User: The target is the ATP-dependent Clp protease adapter protein ClpS, from Planctomycetota.

Target sequence: MNDTATRPQTRPKDKPKTDEPKMWRVVLLDDDHHTYEYVMRMMQKLFRHPLERAFKIAQTVDSQGRAVCLVTHKEHAELKRDQIHAFGPDPLMAGCKGAMSAVIEPVWGDDDDDDEPGGGGADN

Starting minibinder: QEEEEEEEEEEEEEEEEVEKIREYLMEYLKQLIEEAKALLKSEDPEDEAKIRFTRRLLRRIAKALRFLFAQRQ

In silico complex, binder last:
């Protein structure tokens, strides 16, 4: 005799379709007025990245003009962008007048692709 | 006493991490210098795109050198 241990249904409609992405990238932009030390300190203090990751972010922004600092929900990304904008000038750069710039970008679809899809394309 | 041993282990780990970063930066600097050498050997000196790339490479080299010398040993 099988009892009715079955759970008849799962939770339907777990999430309605939305037009807004769940995740956002915080993207740091290069401006030629900030040292590696400044960027690494910022990555450690604002994002708690370990030293090696902080360095790699600094190198990426230097070589490519931009780097992804974090992927998170929208409100958190907005906070981090604002924290970057408020971080202050680099005291090691005589011509530095303020903080670096950052933007947030939606992550659409199903992946964490941080690369520009058209820029690095090889044919085939 | 055991706190002293833990502090020494943390210092050794920090020193190793800094040395890895120095190695990464030295390798990056070597690549930038080779790219700059290749650009300077081009026979097309009036290429404005080449001039822009060269200026950017020199800036990236100077930035890497500044970091290396700012690391007080």
């Amino acid at each position: 005799m099988n009892d009715t241990a079955t759970r008849p249904q799962t939770r339907p409609k777990d999430k309605p379709k939305t037009d807004e992405p769940k995740m956002w990238r915080v993207v740091l932009l290069d401006d030629d007025h900030h040292t590696y030390e400044y960027v690494m300190r910022m990555m450690q203090k604002l994002f708690r990245h370990p030293l090696e990751r902080a360095f790699k972010i600094a190198q990426t922004v230097d070589s490519q003009g931009r780097a992804v600092c974090l992927v998170t929900h929208k409100e958190h990304a907005e906070l981090k962008r604002d924290q970057i904008h408020a971080f202050g000038p680099d005291p090691l750069m005589a011509g530095c007048k303020g903080a670096m710039s950052a933007v947030i970008e939606p992550v659409w679809g199903d992946d964490d692709d941080d690369d520009e899809p058209g820029g690095g394309g090889a044919d085939n | 006493q055991e706190e002293e041993e833990e502090e020494e282990e943390e210092e050794e780990e920090e020193e190793e991490e800094v040395e890895k970063i120095r190695e990464y930066l030295m390798e990056y600097l070597k690549q930038l210098i080779e790219e700059a050498k290749a650009l300077l050997k081009s026979e097309d000196p009036e290429d404005e795109a080449k001039i822009r790339f060269t200026r950017r490479l020199l800036r990236r080299i100077a930035k890497a050198l500044r970091f290396l010398f700012a690391q007080r040993q």

Model: All structures and changes in binding described here are computed, not measured.

User: The first mutant carries p.Tyr28Leu and p.Phe67Tyr. Binder Tyr28 touches target Gln59 and hydrogen-bonds to Asp62; Phe67 rests against target Tyr36, Glu37 and Met40. Is it predicted to hold on as well as before?

Model: No, far less well, and no reliable pose emerges. Leucine cannot make that hydrogen bond, though either substitution could be responsible.

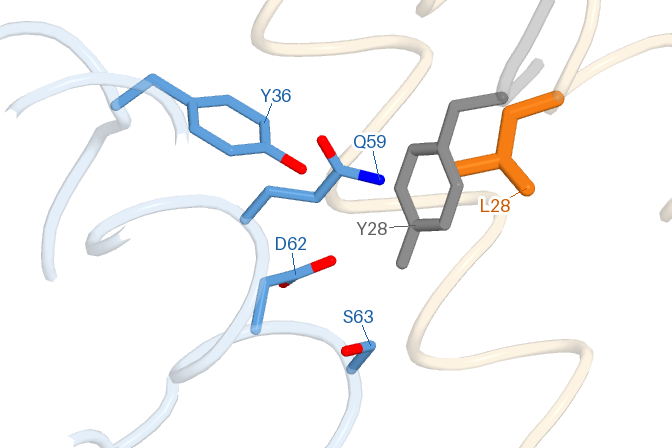
p.Tyr28Leu near target Gln59 and Asp62, overlaid on the starting pose, with old side chains gray, new ones orange and target residues blue. Only one of the repeated predictions is pictured each time, with dashes for its possible hydrogen bonds; the text goes by what most predictions agree on, which may be fewer bonds.

User: Comment on whether p.Glu17Pro with p.Arg60Ile favors binding. Binder Glu17 touches target Leu51 and hydrogen-bonds to Glu52's backbone; Arg60 forms a salt bridge with target Asp62.

Model: The pair strongly disfavors predicted binding, leaving the placement uncertain. Proline may disturb the first helix, and isoleucine cannot pair with an acid.

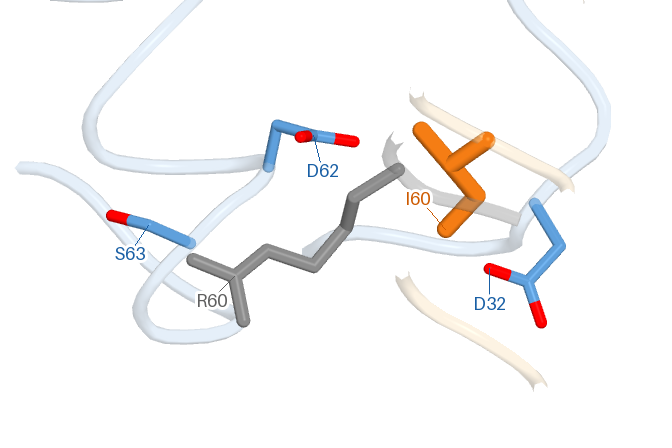
p.Arg60Ile near target Asp32 and Asp62, overlaid on the starting pose.

User: Binder Ile21 contacts target Leu51 and Phe55; Tyr24 contacts target Glu52, Phe55 and Lys56, hydrogen-bonding to Glu52. True or false: p.Ile21Leu with p.Tyr24Phe would favor binding.

Model: False; predicted binding weakens, without a dependable pose. Leucine's different branching might fit poorly, but the two effects cannot be separated.

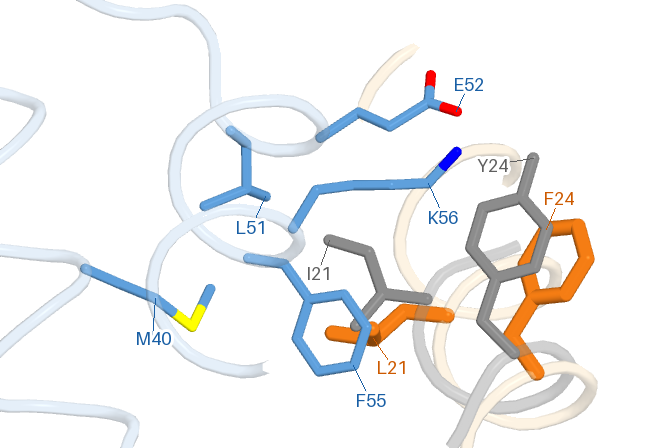
p.Ile21Leu and p.Tyr24Phe near target Leu51, Glu52 and Phe55, overlaid on the starting pose.

User: Would p.Tyr28Asn, p.Arg59Trp and p.Arg66Gln be a gain or a loss? Binder Tyr28 meets target Gln59 and Asp62, Arg59 pairs with target Asp32, and Arg66 grazes target Thr35, Glu37 and Met93.

Model: A large predicted loss, with no settled placement. Removing a ring and two positive charges plausibly suits this acidic surface badly.

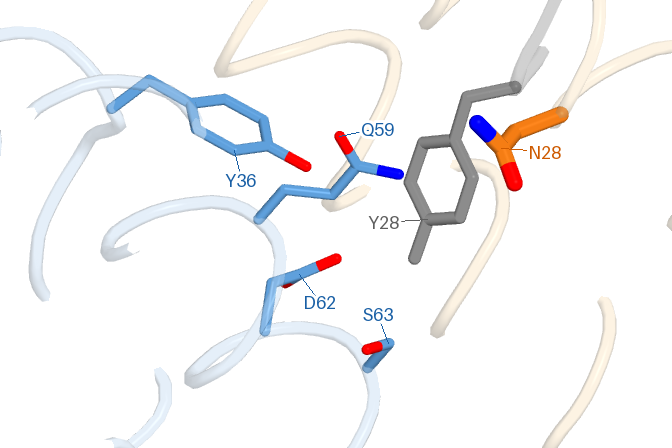
p.Tyr28Asn near target Gln59 and Asp62, overlaid on the starting pose.

User: Binder Leu25 touches target Phe55, and Arg60 pairs with target Asp62. Is binding better with p.Leu25Phe and p.Arg60Ser?

Model: No, it is predicted to be worse, and the pose is uncertain. Crowding at 25 or the missing charge at 60 could be why.

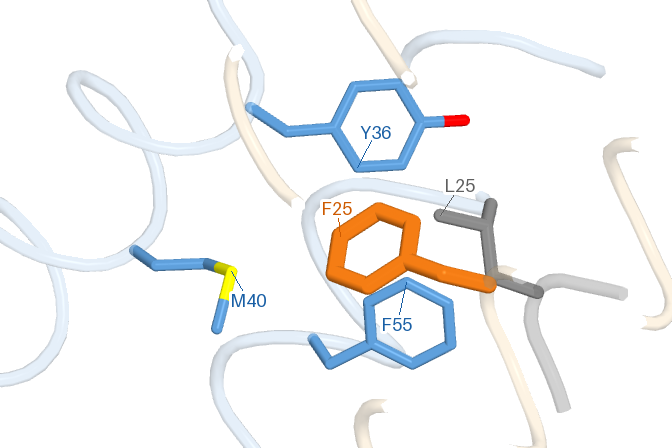
p.Leu25Phe near target Tyr36, Met40 and Phe55.

User: What about p.Arg60Lys alone, at that salt bridge to target Asp62? Does the mutant hold on as well?

Model: Yes, and it is predicted to hold better, so it becomes the incumbent, the best design so far. Lys60 touches target Asp62 and hydrogen-bonds to its backbone in place of the salt bridge. A slimmer positive side chain may sit more comfortably here.

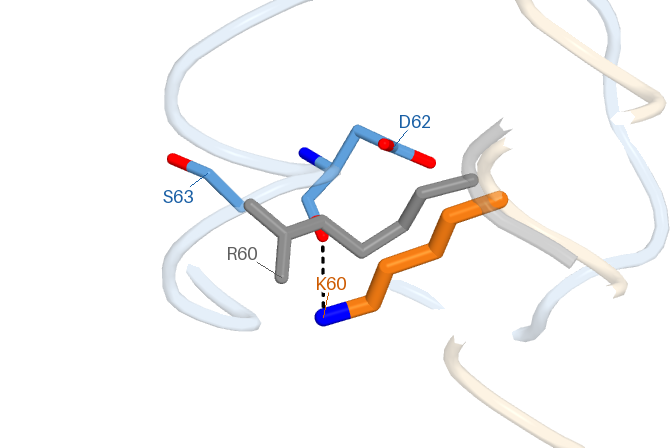
p.Arg60Lys beside target Asp62 and Ser63.

User: Comment on p.Ile21Asn with p.Phe67Glu. Binder Ile21 now touches target Leu51, Glu52 and Phe55; Phe67 touches target Tyr36, Glu37, Met40 and Phe55.

Model: They heavily disfavor computed binding, and no trustworthy pose remains. Both put polar groups against largely hydrophobic surface, and Glu67 may also repel target Glu37.

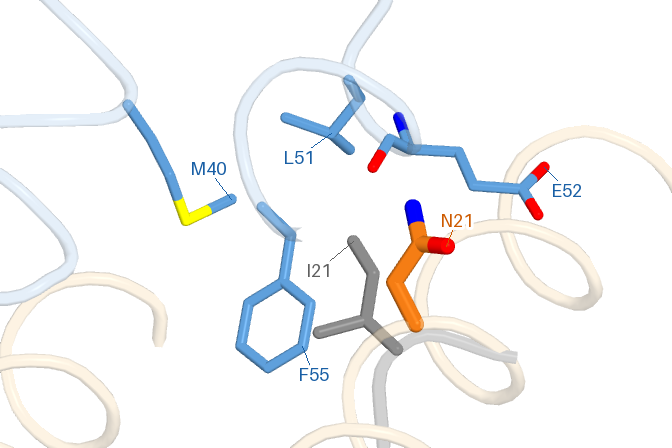
p.Ile21Asn near target Met40, Leu51 and Phe55, overlaid on the incumbent's pose.

User: True or false: p.Phe67Tyr alone, at that same patch around target Tyr36 and Met40, would favor binding.

Model: False; the prediction is weaker binding. The binder shifts, Tyr67 finds no lasting contact, and Glu17 leaves target Leu51, although Leu25 reaches target Tyr36. The patch seems to accommodate an added hydroxyl poorly.

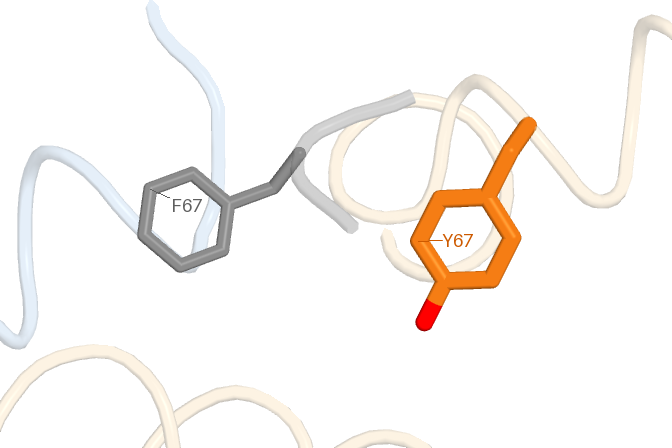
p.Phe67Tyr, with the old binder overlaid on the new pose.

User: Are p.Tyr24Met and p.Lys63Arg a gain or a loss? Binder Tyr24 meets target Glu52, Phe55 and Lys56. Lys63 touches target Thr35 and Tyr36, hydrogen-bonds to His34's backbone and pairs with Asp62.

Model: Neither, by prediction, so the incumbent stays. Met24 keeps target Phe55 and Lys56 but loses Glu52, while Arg63 adds a salt bridge to target Asp30. These changes may offset each other.

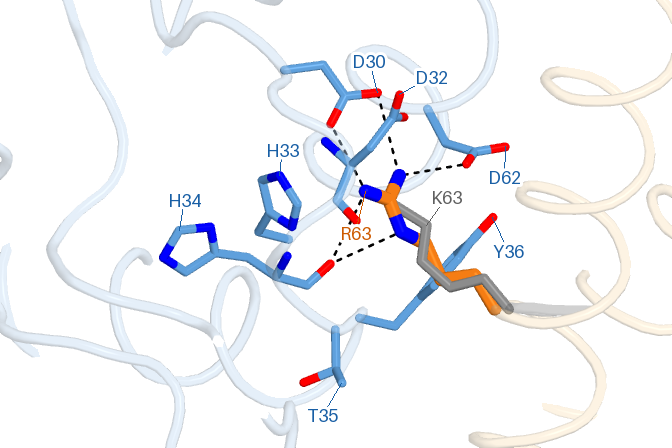
p.Lys63Arg near target Asp30, His34, Tyr36 and Asp62.

User: Does the binder do better with p.Glu17Ile and p.Tyr24Gln? Its Glu17 touches target Leu51, and Tyr24 still meets target Glu52, Phe55 and Lys56.

Model: Yes, predicted binding improves, and both carry forward. Ile17 only brushes target Leu51 and Glu52, and Gln24 keeps just Phe55. Binder Leu25 gains target Tyr36, and Lys60 pairs with target Asp30. Removing an acid near target Glu52 may help, but neither substitution is isolated.

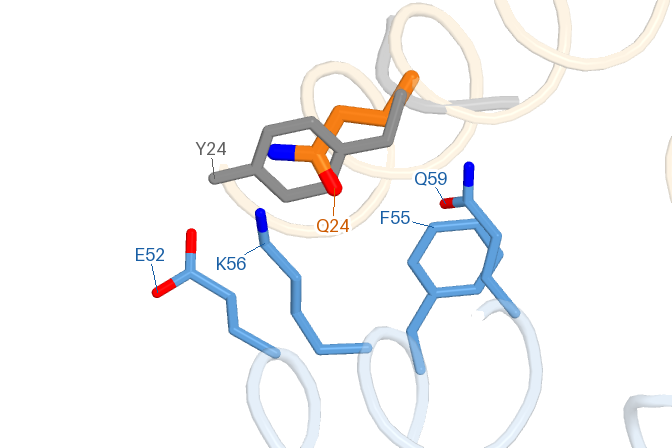
p.Tyr24Gln near target Glu52, Phe55 and Lys56.

User: Binder Gln24 rests on target Phe55. Does a p.Gln24Met mutant hold on as well?

Model: No, its modelled grip is far weaker. Met24 reaches target Met40, Leu51, Glu52 and Phe55, but the binder shifts: Ile21 leaves target Phe55, and Lys20 loses its salt bridge to target Glu52. With these neighbors, methionine seems to draw the helix out of position.

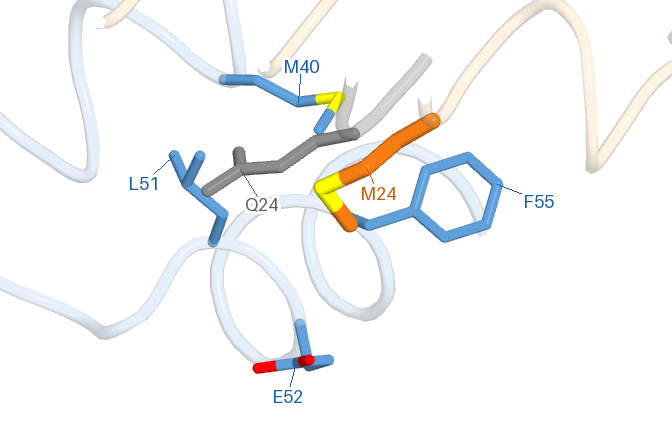
p.Gln24Met near target Met40, Leu51 and Phe55, with the old binder overlaid on the new pose.

User: Comment on p.Gln24Met combined with p.Lys63Arg. Binder Gln24 touches target Phe55; Lys63 engages target His34, Tyr36 and Asp62.

Model: The combination disfavors predicted binding. Arg63 pairs with target Asp30, Asp32 and Asp62, yet the binder shifts again, with Met24 toward target Met40 and Ile21 off Phe55. Extra salt bridges apparently cannot make up for that.

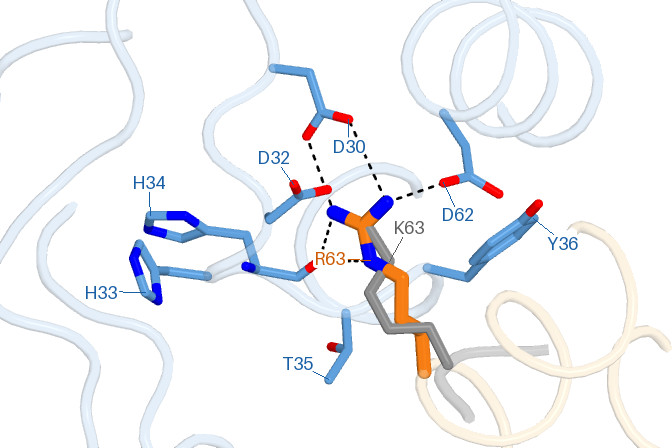
p.Lys63Arg among target Asp30, Asp32 and Asp62.

User: Binder Lys50 has no stable target contact, Lys63 engages target His34, Tyr36 and Asp62, and Ala64 grazes Tyr36. True or false: p.Lys50Gly, p.Lys63Arg and p.Ala64Ile would favor binding.

Model: False; computed binding falls sharply. Ile64 meets target Tyr36 and Arg63 adds Asp30, while Lys60 loses Asp30 and Tyr28 its hydrogen bond to target Ser63. Gly50 stays clear of the target but may destabilize the second helix; the contacts alone do not explain the drop.

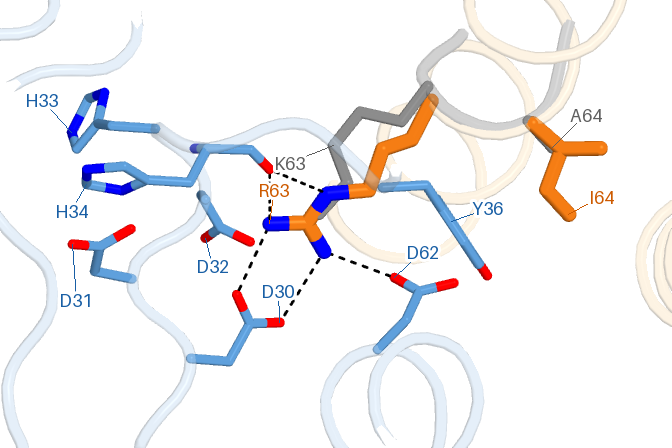
p.Lys63Arg and p.Ala64Ile near target Asp30, Tyr36 and Asp62.

User: Gain or loss with p.Tyr28Arg, p.Arg56Leu and p.Arg59Pro? Binder Tyr28 touches target Gln59 and hydrogen-bonds to Asp62 and Ser63's backbone. Arg56 skims target Asp30 and Asp32, and Arg59 pairs with Asp32.

Model: A predicted loss. Arg28 pairs with target Asp62 but gives up Gln59, Leu56 makes no steady contact, and Pro59 merely touches target Asp32. Binder Lys63 also loses its bond to target His34, perhaps because proline distorts the helix.

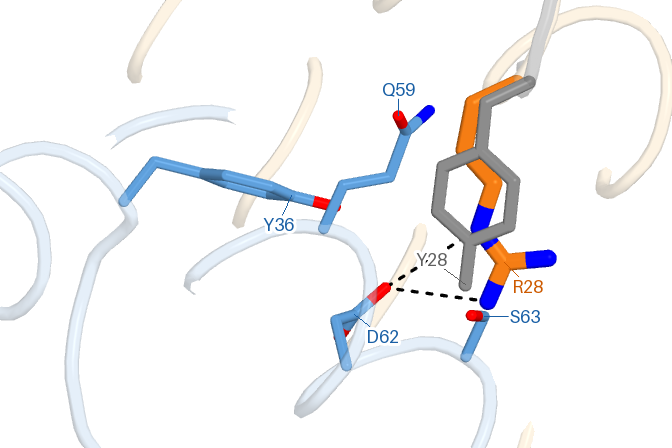
p.Tyr28Arg near target Gln59, Asp62 and Ser63.

User: Is binding better with p.Lys63Gln and p.Phe67Leu? Binder Lys63 engages target His34, Tyr36 and Asp62; Phe67 covers target Tyr36, Glu37 and Met40.

Model: No, it is expected to be much worse, with no credible pose. Losing the charge, the aromatic ring or both probably loosens the second helix's hold.

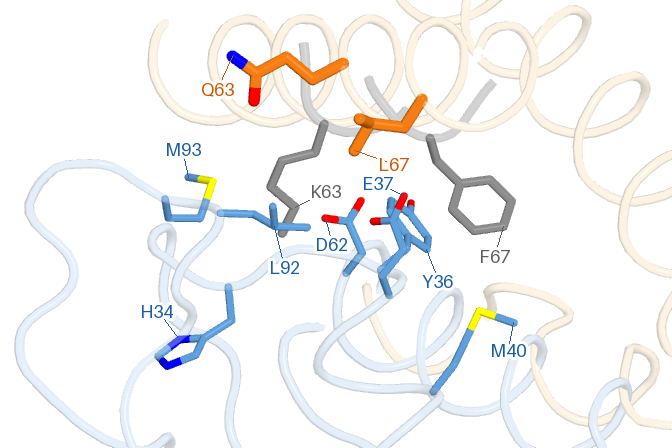
p.Lys63Gln and p.Phe67Leu near target Tyr36, Met40 and Asp62, overlaid on the incumbent's pose.

User: With only p.Lys63Arg, where lysine meets target His34, Tyr36 and Asp62, does the mutant hold on as well?

Model: Yes, about as well in the prediction, and lysine stays. Arg63 adds target Asp30 and Asp31's backbone, but binder Lys60 loses Asp30, suggesting that one charge simply takes over from another.

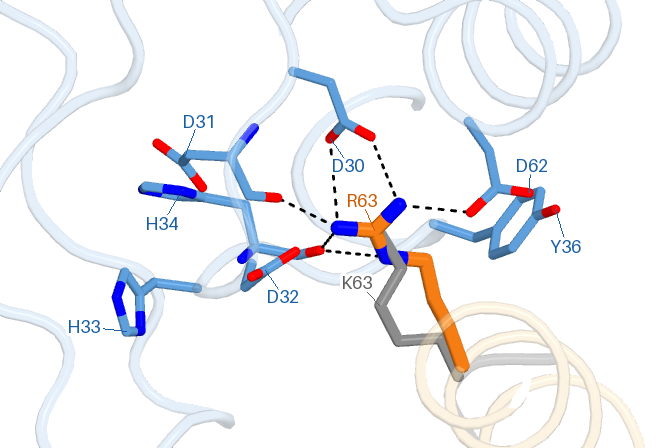
p.Lys63Arg near target Asp30, Asp31, His34 and Asp62.

User: Binder Lys20 touches target Glu52 and forms a salt bridge with it. Comment on whether p.Lys20Arg favors or disfavors binding.

Model: It is predicted to do neither, leaving the incumbent unchanged. Arg20 preserves the salt bridge, so either positive side chain seems adequate.

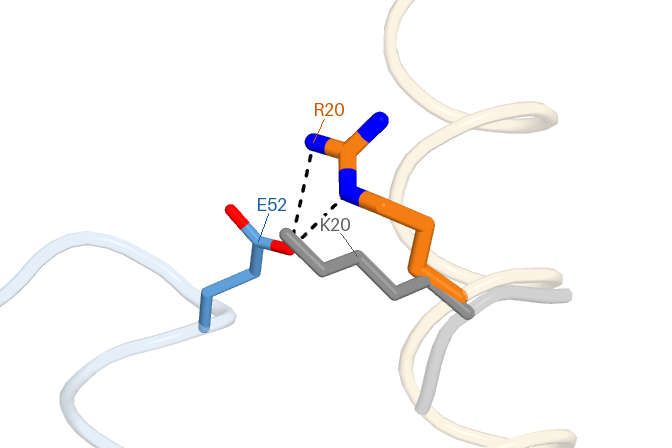
p.Lys20Arg beside target Glu52.

User: Binder Gln24 touches target Phe55, Leu25 touches target Tyr36 and Phe55, and Ala64 grazes Tyr36. True or false: p.Gln24Met, p.Leu25Ala and p.Ala64Ile would favor binding.

Model: True, as predicted binding improves, making this the incumbent. Met24 lies against target Phe55 and Lys56, Ala25 keeps Phe55, and Ile64 spans Tyr36 and Phe55, which binder Phe67 also regains. Met24 and Ile64 each appeared in weaker mutants, so context matters: shrinking residue 25 may make room for both.

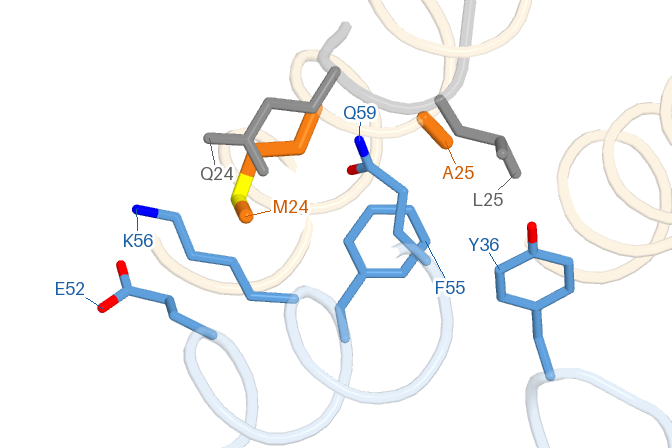
p.Gln24Met and p.Leu25Ala near target Tyr36, Phe55 and Lys56.

User: Binder Lys63 still engages target His34, Tyr36 and Asp62. In this background, is p.Lys63Arg a gain or a loss?

Model: Neither; computed binding is about the same, and lysine remains. Arg63 keeps those contacts and adds target Asp30, a salt bridge that again seems to bring little.

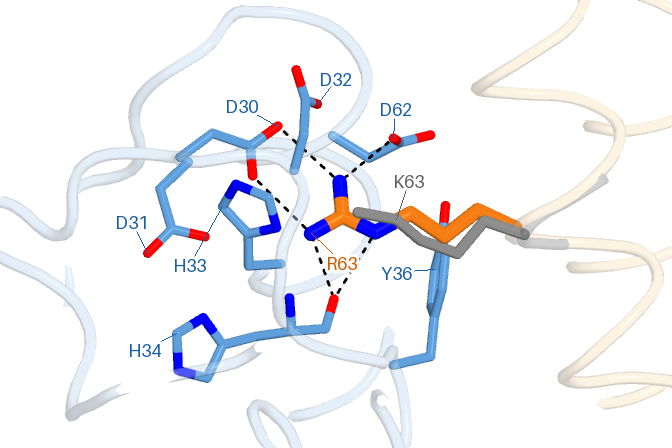
p.Lys63Arg near target Asp30, His34, Tyr36 and Asp62.

User: Which design is best overall, and what does this target want?

Model: The best carries p.Glu17Ile, p.Tyr24Met, p.Leu25Ala, p.Arg60Lys and p.Ala64Ile relative to the start. Its predicted binding is far better, with a confidently modelled interface.

Final sequence: QEEEEEEEEEEEEEEEIVEKIREMAMEYLKQLIEEAKALLKSEDPEDEAKIRFTRRLLRKIAKILRFLFAQRQ

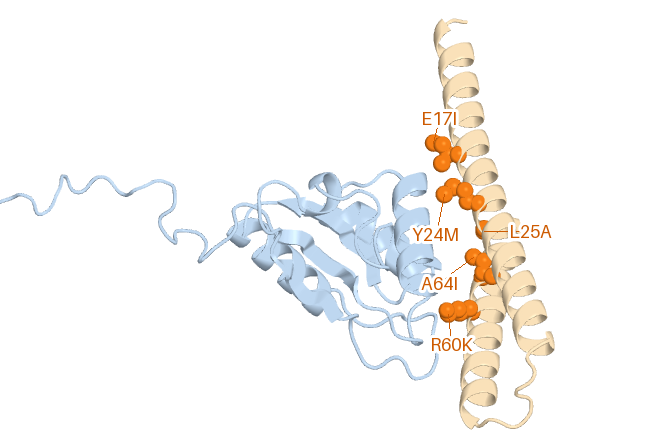
The whole final complex, with the target pale blue, the binder pale orange and side chains that differ from the start as orange spheres.

The predictions favor a hydrophobic center on target Tyr36, Met40, Leu51 and Phe55. The binder supplies isoleucines at 17, 21 and 64, phenylalanine at 67, and methionine at 24 alongside a small alanine at 25. Positions 24, 25 and 64 are best treated as a set.

Around that center, they favor binder Tyr28 hydrogen-bonding to target Asp62, and positive side chains facing the target's acids: lysine or arginine at 20 for Glu52, arginine at 59 for Asp32, and lysine at 60 and either base at 63 for Asp62.

They disfavor tyrosine at binder position 67, and methionine at 24 when Ile17, Leu25 and Ala64 accompany it. Polar residues at 21, replacing Tyr28, removing the positive charges at 59, 60 or 63, and helical proline or glycine also look best avoided, though that evidence comes only from combined substitutions. Added contacts are not enough when the binder shifts out of place to make them.